# Side-chain replacements in an antibody Fv against ribosome hibernation promoting factor

The target, bacterial ribosome hibernation promoting factor: MKINFSFRHMDSSEAIKNHVSAKLQRLERFEDQEMAIDTTFSVVKFQKTAEFRVSGANGTFLQTETREDLFEAIDVAIDKLDRQLSRAKAKRKHHKGNQAATPHEIG

The starting antibody Fv: VH: QVQLVQSGAEVKKPGASVKVSCKGSGYTSRDAIIHWVRQAPGQRLEWIGEIFLYNGVTKYNQKFKGRVTLTVDISASTAYMELSSLRSEDTAVYYCARQEVVSSNTIWGQGTLVTVSS VL: DVVMTQSPLSLPVTPGEPASISCRSSQSLLNSDGNNLLNWYLQKPGQSPQLLIYGASNRASGVPDRFSGSGSGTDFTLKISRVEAEDVGVYYCMQSLQIPHTFGQGTKVEIK

The predicted pose of the binder on its target:
């Protein structure tokens, strides 16, 4: 897993990087290949935003959250990202169970 | 303005414990780390450990392993450092410092003198 | 532990003159983003430490622009372009790359 960190209108933070890296480790279970995650953190007054963009063999997935506590925004965004990837993996398994010529309906 | 006010000086005997408080005013964000640092007379500053206000996760200097406990009472805006099994070498001024994660701002308490003597 | 070494340990200065303090670490302080996790603090007589410089070169809020930090990797410098009487005290460098965070011995700056 390759994690890139971008900090906008704030300094880089080892606390943020360590927390994010630890929470993102579980996302490796959704990819057989190396996953790239672009992380962006920003502050405007009291609004703190965390953005996560996953790029891999199975597409691109995005989650963005804004809170007064940045670490809350981070945790909510990663939880939503995990659910998004989990649904996408389940959809791929259903597709692999069906023959390739069959049109795919989500069910 | 954000300020940190520490509890008063303490005199302890070897083997006792001490609990120093660090009360903040004017801060509401949990995106902050409380560091504890000490300074023995004529010596350099020494980092003891830290506690992250968001989730209560602690990190400790191994030198103090098993003797130091960091806690926080969010509702009282107060952090605590407890140091047990005191020795004369633990005589020092103990400081708390609040580091804001987002802005990198750091403010320090006034210090608490702990004297360990028989 | 990362060992931090300052020089000089005592620095008598004349007001209005420049001053320079060196800090060397036993290993590189660069993180994976290329940022140096090196801070400078001033402890004025009878006071708590105060942050002057973070990330080797970034001036903390409210710190006069006569203070500047430079360096990378293992070698760092704090400069005071024109020393003022209120600049006396003990200056410490500190690394925050590894646990435990560690400080230099301190450099006592005093008026001669």
């Amino acid at each position: 897993m390759k994690i890139n960190f971008s900090f906008r209108h704030m300094d880089s933070s080892e606390a943020i990087k360590n927390h994010v890296s630890a929470k993102l480790q579980r996302l490796e279970r959704f990819e057989d290949q190396e996953m790239a995650i672009d992380t962006t953190f920003s502050v405007v007054k009291f609004q703190k935003t965390a953005e996560f963009r996953v790029s891999g063999a199975n597409g691109t997935f995005l989650q963005t959250e804004t809170r007064e506590d940045l670490f809350e925004a981070i945790d909510v965004a990663i939880d939503k990202l995990d659910r998004q990837l989990s649904r996408a993996k389940a959809k791929r398994k259903h597709h692999k169970g069906n023959q390739a010529a069959t049109p795919h309906e989500i069910g | 303005q954000v300020q940190l006010v520490q509890s008063g000086a303490e005199v302890k005997k070897p083997g006792a414990s001490v609990k120093v408080s660090c009360k903040g005013s004017g801060y509401t964000s949990r995106d902050a780390i409380i560091h504890w640092v000490r300074q023995a007379p004529g010596q350099r500053l020494e980092w003891i450990g830290e506690i992250f206000l968001y989730n209560g996760v602690t990190k400790y200097n191994q030198k103090f392993k098993g003797r130091v406990t960091l806690t926080v009472d969010i509702s009282a805006s107060t952090a605590y450092m407890e140091l047990s099994s005191l020795r004369s070498e633990d005589t020092a001024v103990y400081y708390c410092a609040r580091q804001e994660v987002v802005s990198s701002n750091t403010i320090w308490g006034q210090g608490t003198l702990v004297t360990v003597s028989s | 532990d990362v060992v931090m070494t300052q020089s000089p340990l005592s620095l008598p200065v004349t007001p209005g003159e420049p001053a320079s303090i060196s800090c060397r670490s036993s290993q590189s302080l660069l993180n994976s983003d290329g940022n140096n996790l090196l801070n400078w603090y001033l402890q004025k007589p009878g006071q708590s430490p105060q942050l002057l410089i973070y990330g080797a070169s970034n001036r903390a809020s409210g710190v006069p622009d006569r203070f500047s930090g430079s360096g990378s990797g293992t070698d760092f410098t704090l400069k005071i372009s024109r020393v003022e009487a209120e600049d006396v005290g003990v200056y410490y460098c500190m690394q925050s790359l590894q646990i435990p965070h560690t400080f230099g011995q301190g450099t006592k700056v005093e008026i001669k």

Residues are numbered sequentially along each chain, not by an antibody numbering scheme. Every structure and binding outcome here was computed, not measured.

## The site

One side of the site centered on target Leu70 and Phe71, hydrophobic helix residues flanked by acidic Asp69, Glu72 and Asp75. Heavy-chain CDR-H1 and CDR-H2 covered this patch. In CDR-H3, heavy-chain Val101 rested against target Ala15, Ile16 and Phe71. The light chain faced a more polar stretch of the target, running from Asp11 and Ser12 in a loop to Glu14 and Lys17 in a helix.

## Round 1: heavy-chain asparagine 55 to arginine

Heavy-chain Asn55, in CDR-H2, had no lasting contact with the target. Compared with the starting design, the predicted outcome of placing arginine there was a wash, so the start remained the running best.

Arginine formed a salt bridge with target Asp75, and heavy-chain Asp31 gained one with target Lys48, but heavy-chain Tyr54 lost its hydrogen bond to the backbone of target Phe71. These changes may have canceled out.

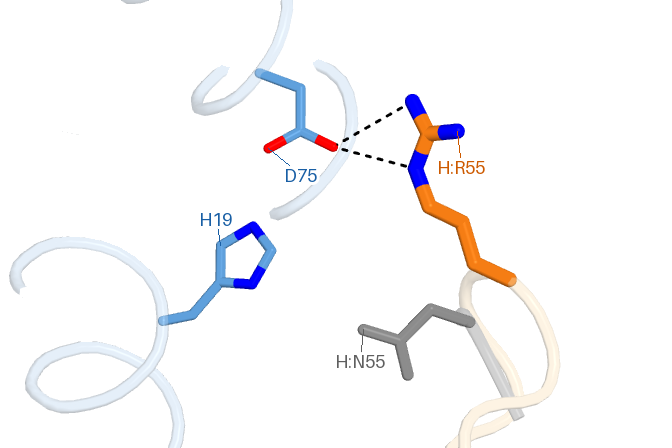
Heavy-chain asparagine 55 to arginine, with the old side chain in gray, the new one in orange, and target His19 and Asp75 in blue. Each close-up shows one of several predicted models, with close polar atoms joined by dashes; the text follows the consensus of the predictions, so the two can differ.

## Round 2: light-chain asparagine 31 to aspartate and asparagine 35 to aspartate

In CDR-L1, light-chain Asn31 hydrogen-bonded to target Glu14, while Asn35 only grazed target Ser12. Predicted affinity after both became aspartate turned out lower, and the pair was dropped.

Light-chain Asp35 gained a hydrogen bond to target Ser12, but Asp31 lost hold of Glu14. Aspartate lacks the amide's hydrogen-bond donor and would repel a glutamate, a plausible cause, although neither replacement was tested alone.

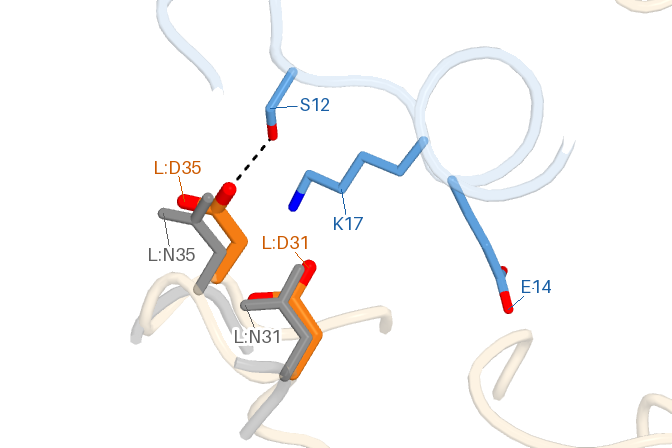
Light-chain asparagines 31 and 35 to aspartate, with target Ser12, Glu14 and Lys17.

## Round 3: heavy-chain asparagine 55 to histidine

Heavy-chain Asn55, still without a steady partner, was next replaced by histidine. This had a neutral influence on predicted binding, and asparagine stayed.

Histidine merely brushed target His19, and heavy-chain Tyr54 again lost its bond to the target Phe71 backbone. Position 55 seemed to contribute little.

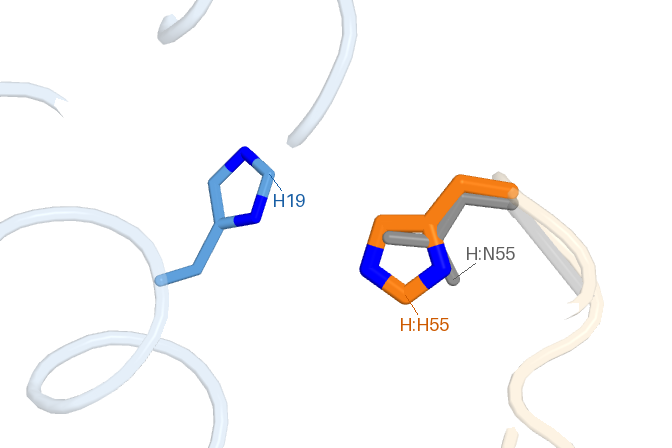
Heavy-chain asparagine 55 to histidine, with target His19.

## Round 4: heavy-chain phenylalanine 52 to tyrosine and light-chain aspartate 33 to glutamine

Heavy-chain Phe52, in CDR-H2, lay against target Phe71, and light-chain Asp33, in CDR-L1, made a salt bridge with target Lys17. The computed verdict on introducing tyrosine and glutamine was a probable large loss in affinity, and neither was kept.

The variant could not be placed reliably on the target, so its contacts offered no explanation. Removing the salt bridge or crowding a hydroxyl into a hydrophobic contact could each have contributed.

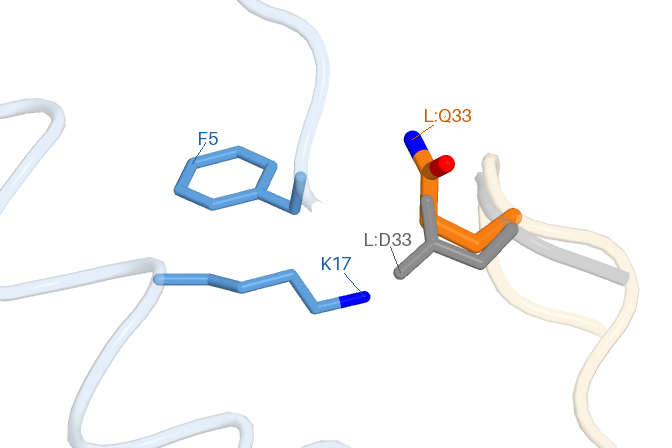
Light-chain aspartate 33 to glutamine, overlaid on the earlier design's pose, with target Phe5 and Lys17.

## Round 5: heavy-chain aspartate 31 to arginine

Heavy-chain Asp31, in CDR-H1, touched target Leu70 and Phe71 and hydrogen-bonded to their backbone, while lying against the like-charged Asp69. Against the running best, the predicted result for arginine was a large loss, and it was discarded.

No trustworthy binding arrangement emerged. A positive charge might have seemed suited to target Asp69, but arginine is bulky and cannot accept hydrogen bonds from backbone amides, which perhaps mattered more.

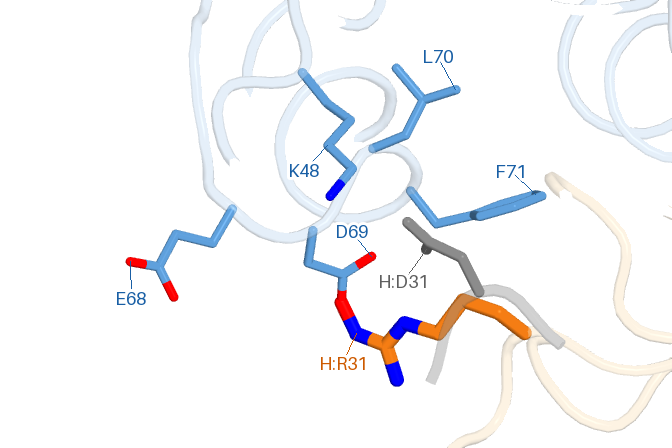
Heavy-chain aspartate 31 to arginine, with target Lys48, Glu68, Asp69, Leu70 and Phe71.

## Round 6: heavy-chain aspartate 31 to glutamate

The same aspartate, bonded to the backbone of target Leu70 and Phe71, was lengthened by one methylene to glutamate. Predicted affinity turned out higher, and this variant became the running best.

Heavy-chain Glu31 kept the bond to target Leu70 and formed a salt bridge with target Lys48, while heavy-chain Tyr54 gained contact with target His19 and Asp69. Longer reach with the same charge apparently outweighed the costs: position 31 gave up its bond to the Phe71 backbone, and heavy-chain Arg30 lost its salt bridge and backbone hydrogen bond with target Asp69.

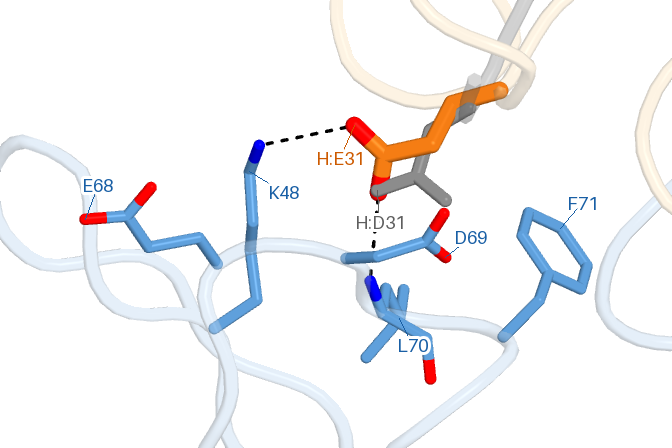
Heavy-chain aspartate 31 to glutamate, with target Lys48, Glu68, Asp69, Leu70 and Phe71.

## Round 7: light-chain aspartate 33 to phenylalanine

Light-chain Asp33 paired with target Lys17 but also sat near the like charge of target Glu14. Replacing it with phenylalanine disfavored binding in the model, so aspartate stayed.

The ring leaned on target Phe5 and Lys17, and heavy-chain Arg30 regained its salt bridge with target Asp69. However, the Lys17 salt bridge vanished, along with hydrogen bonds from light-chain Asn35 to target Ser12 and light-chain Tyr54 to target Asp11. The new contacts probably could not repay those losses.

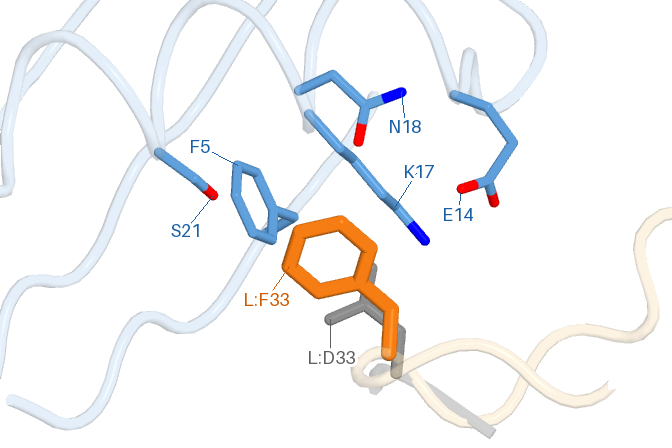
Light-chain aspartate 33 to phenylalanine, with the old binder overlaid on the new pose, beside target Phe5, Glu14, Lys17, Asn18 and Ser21.

## Round 8: light-chain asparagine 31 to tyrosine

Light-chain Asn31, the hydrogen-bond partner of target Glu14, was replaced on its own by tyrosine. The prediction read as a probable steep drop in affinity, and the running best stood.

Tyrosine scarcely met Glu14, and a new hydrogen bond from light-chain Asp33 to target Ser12 did not compensate. Together with round 2, this suggested that the position needed a compact hydrogen-bond donor.

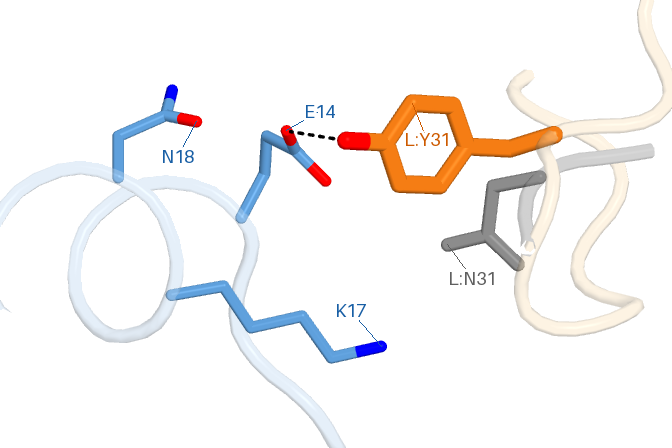
Light-chain asparagine 31 to tyrosine, with target Glu14, Lys17 and Asn18.

## Round 9: heavy-chain valine 102 to isoleucine

In the running best, heavy-chain Val102 of CDR-H3 rested on target Leu70. The predicted outcome for isoleucine was a gain, and it was carried forward alongside heavy-chain Glu31.

Isoleucine kept that contact and also reached target Val43 and Lys48 on the strands. Its extra carbon likely filled spare room while preserving valine's branched, hydrophobic character.

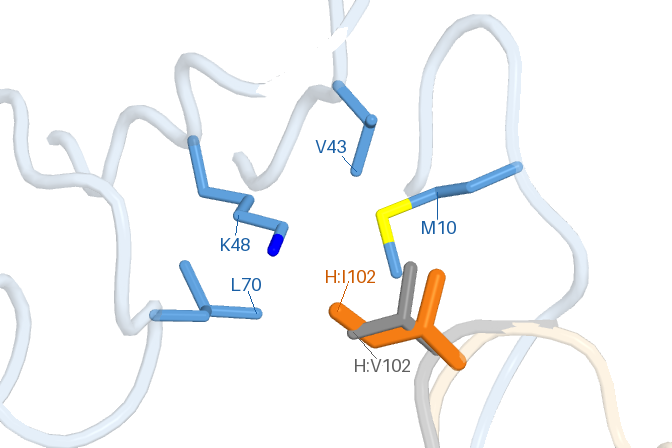
Heavy-chain valine 102 to isoleucine, with target Met10, Val43, Lys48 and Leu70.

## Round 10: heavy-chain tyrosine 54 to glutamine and light-chain tyrosine 54 to valine

Heavy-chain Tyr54, in CDR-H2, spread across target His19, Asp69, Phe71 and Asp75, hydrogen-bonding to Asp75 and the Phe71 backbone. Light-chain Tyr54, a framework residue, hydrogen-bonded to target Asp11. With glutamine and valine in their places, predicted affinity turned out far lower, and both tyrosines stayed.

Glutamine touched only target Phe71, and valine found no steady partner, though heavy-chain Phe52 gained contact with target Ala15. Lost packing and hydrogen bonds were the likely cause, but the cost could not be divided between the chains.

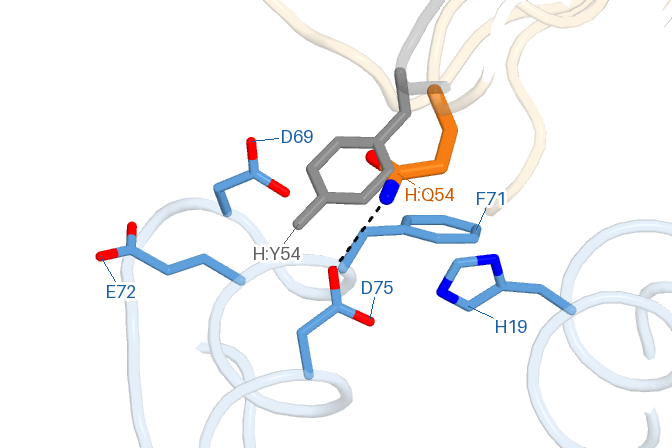
Heavy-chain tyrosine 54 to glutamine, with target His19, Asp69, Phe71, Glu72 and Asp75.

## Round 11: heavy-chain tyrosine 54 to threonine and light-chain tyrosine 54 to histidine

The same tyrosines, bonded to target Asp75 and Asp11 respectively, became threonine and histidine. This pair strongly disfavored predicted binding and was set aside.

The modeled complex was too uncertain to assign contacts. Both replacements were polar but shorter than tyrosine, so they may have lacked the reach to engage the target aspartates.

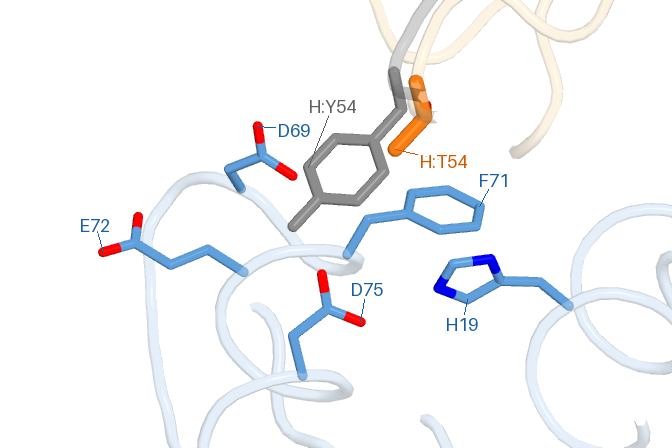
Heavy-chain tyrosine 54 to threonine, with target His19, Asp69, Phe71, Glu72 and Asp75.

## Round 12: heavy-chain glutamate 31 to aspartate and phenylalanine 52 to leucine

Heavy-chain Glu31 held the salt bridge to target Lys48, and heavy-chain Phe52 touched target Phe71. Restoring aspartate while introducing leucine probably made no real difference to predicted affinity, and the running best was unchanged.

Leucine maintained the Phe71 contact. Aspartate lost the Lys48 bridge but recovered its bond to the Phe71 backbone. Heavy-chain Arg30 gained salt bridges with target Asp69 and Glu72, while heavy-chain Tyr54 lost its Asp69 contact and Phe71 hydrogen bond. These trades may have balanced, or leucine may have offset the return to aspartate.

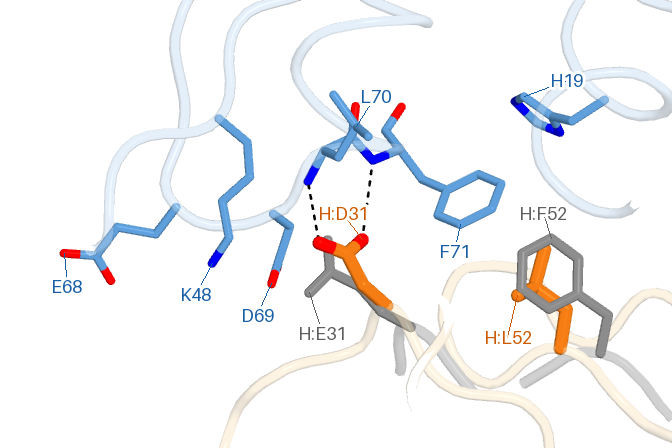
Heavy-chain glutamate 31 to aspartate and phenylalanine 52 to leucine, with target His19, Lys48, Glu68, Asp69, Leu70 and Phe71.

## Round 13: light-chain aspartate 33 to leucine

Light-chain Asp33, still paired with target Lys17, was replaced by the similarly shaped but nonpolar leucine. Relative to the running best, the computed outcome was a large loss, and leucine was rejected.

It settled against target Phe5, Phe7 and Ser12, leaving Lys17 behind. Every variant that removed this negative charge fared worse, pointing to the salt bridge as the position's main contribution.

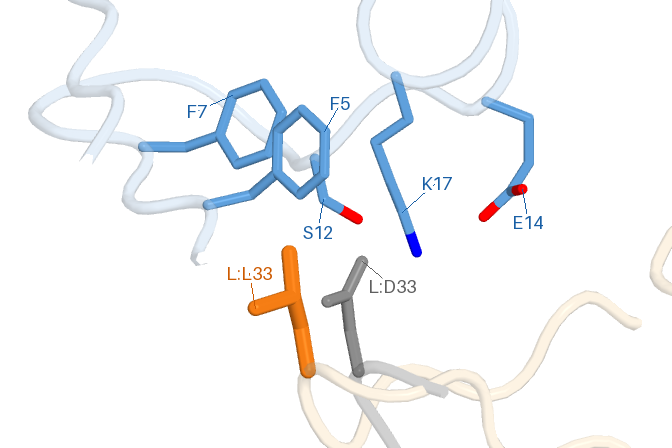
Light-chain aspartate 33 to leucine, with target Phe5, Phe7, Ser12, Glu14 and Lys17.

## Round 14: heavy-chain phenylalanine 52 to leucine and serine 104 to lysine

Heavy-chain Phe52 lay against target Phe71, whereas heavy-chain Ser104, in CDR-H3, made no consistent contact. Predicted affinity with leucine and lysine turned out higher, and both entered the running best.

Leucine preserved the Phe71 contact, and lysine hydrogen-bonded to the backbone of target Ser12. Heavy-chain Tyr54 gained contact with target Glu72 but lost its bond to the Phe71 backbone. A long, positive side chain plausibly suited the stretch between target Asp11 and Glu14, but neither replacement was tested alone, so the credit belonged to the pair.

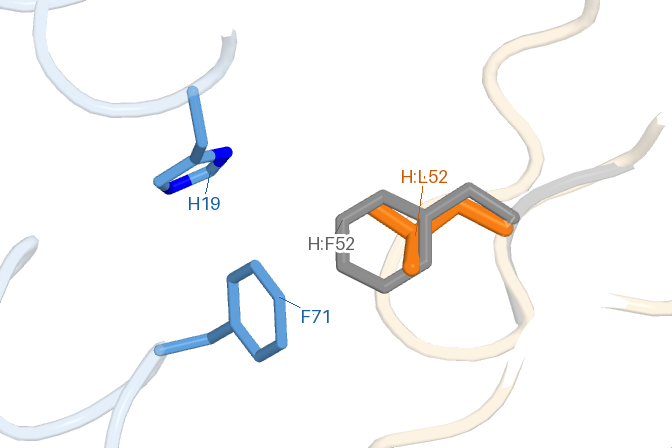
Heavy-chain phenylalanine 52 to leucine, with target His19 and Phe71.

## Round 15: heavy-chain tyrosine 54 to histidine and asparagine 55 to phenylalanine

Heavy-chain Tyr54 now covered target His19, Asp69, Phe71, Glu72 and Asp75, hydrogen-bonding to Asp75, while heavy-chain Asn55 just skimmed His19. Introducing histidine and phenylalanine strongly disfavored modeled binding, and neither was retained.

Histidine kept the Asp75 hydrogen bond but packed only against Phe71, while phenylalanine met His19 and Asp75. As in rounds 10 and 11, losing tyrosine's broad coverage was a likely cause, although the accompanying replacement may have shared the blame.

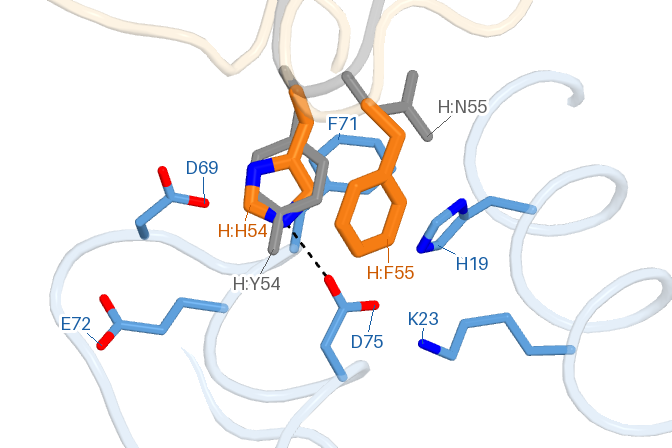
Heavy-chain tyrosine 54 to histidine and asparagine 55 to phenylalanine, with target His19, Lys23, Asp69, Phe71, Glu72 and Asp75.

## The best design

The best design came from round 14 and carried four heavy-chain replacements: aspartate 31 to glutamate, phenylalanine 52 to leucine, valine 102 to isoleucine and serine 104 to lysine. It was predicted to bind far better than the start, with a confidently modeled interface.

Its sequence: VH: QVQLVQSGAEVKKPGASVKVSCKGSGYTSREAIIHWVRQAPGQRLEWIGEILLYNGVTKYNQKFKGRVTLTVDISASTAYMELSSLRSEDTAVYYCARQEVISKNTIWGQGTLVTVSS VL: DVVMTQSPLSLPVTPGEPASISCRSSQSLLNSDGNNLLNWYLQKPGQSPQLLIYGASNRASGVPDRFSGSGSGTDFTLKISRVEAEDVGVYYCMQSLQIPHTFGQGTKVEIK

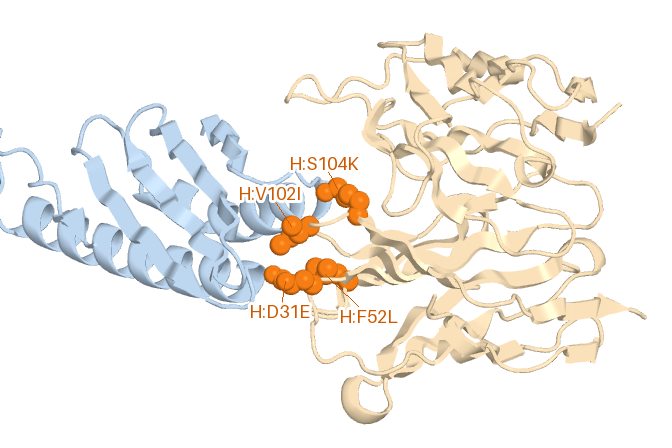
The whole final complex, with the target in pale blue, the binder in pale orange and the side chains that differ from the start as orange spheres.

## What this target wants from a binder

Around target Leu70 and Phe71, the predictions favored hydrophobic heavy-chain side chains, with isoleucine preferred over valine at 102 and either leucine or phenylalanine accommodated at 52. Heavy-chain Val101 shared this surface but was never varied. Heavy-chain position 31 did best with glutamate, an acid long enough to reach both target Lys48 and the Leu70 backbone. Heavy-chain Tyr54 supplied broad packing and a hydrogen bond to target Asp75.

Along the polar stretch, the predictions favored matched partners: light-chain Asn31 for target Glu14, light-chain Asp33 for target Lys17 and light-chain Tyr54 for target Asp11. Heavy-chain Lys104, favored together with Leu52, added a bond to the target Ser12 backbone.

The predictions argued against arginine at heavy-chain 31, a bulky ring or possibly an acid at light-chain 31, and trading the charge at light-chain 33 for hydrophobic contact. They also discouraged shortening Tyr54 on either chain, though that evidence came only from paired replacements.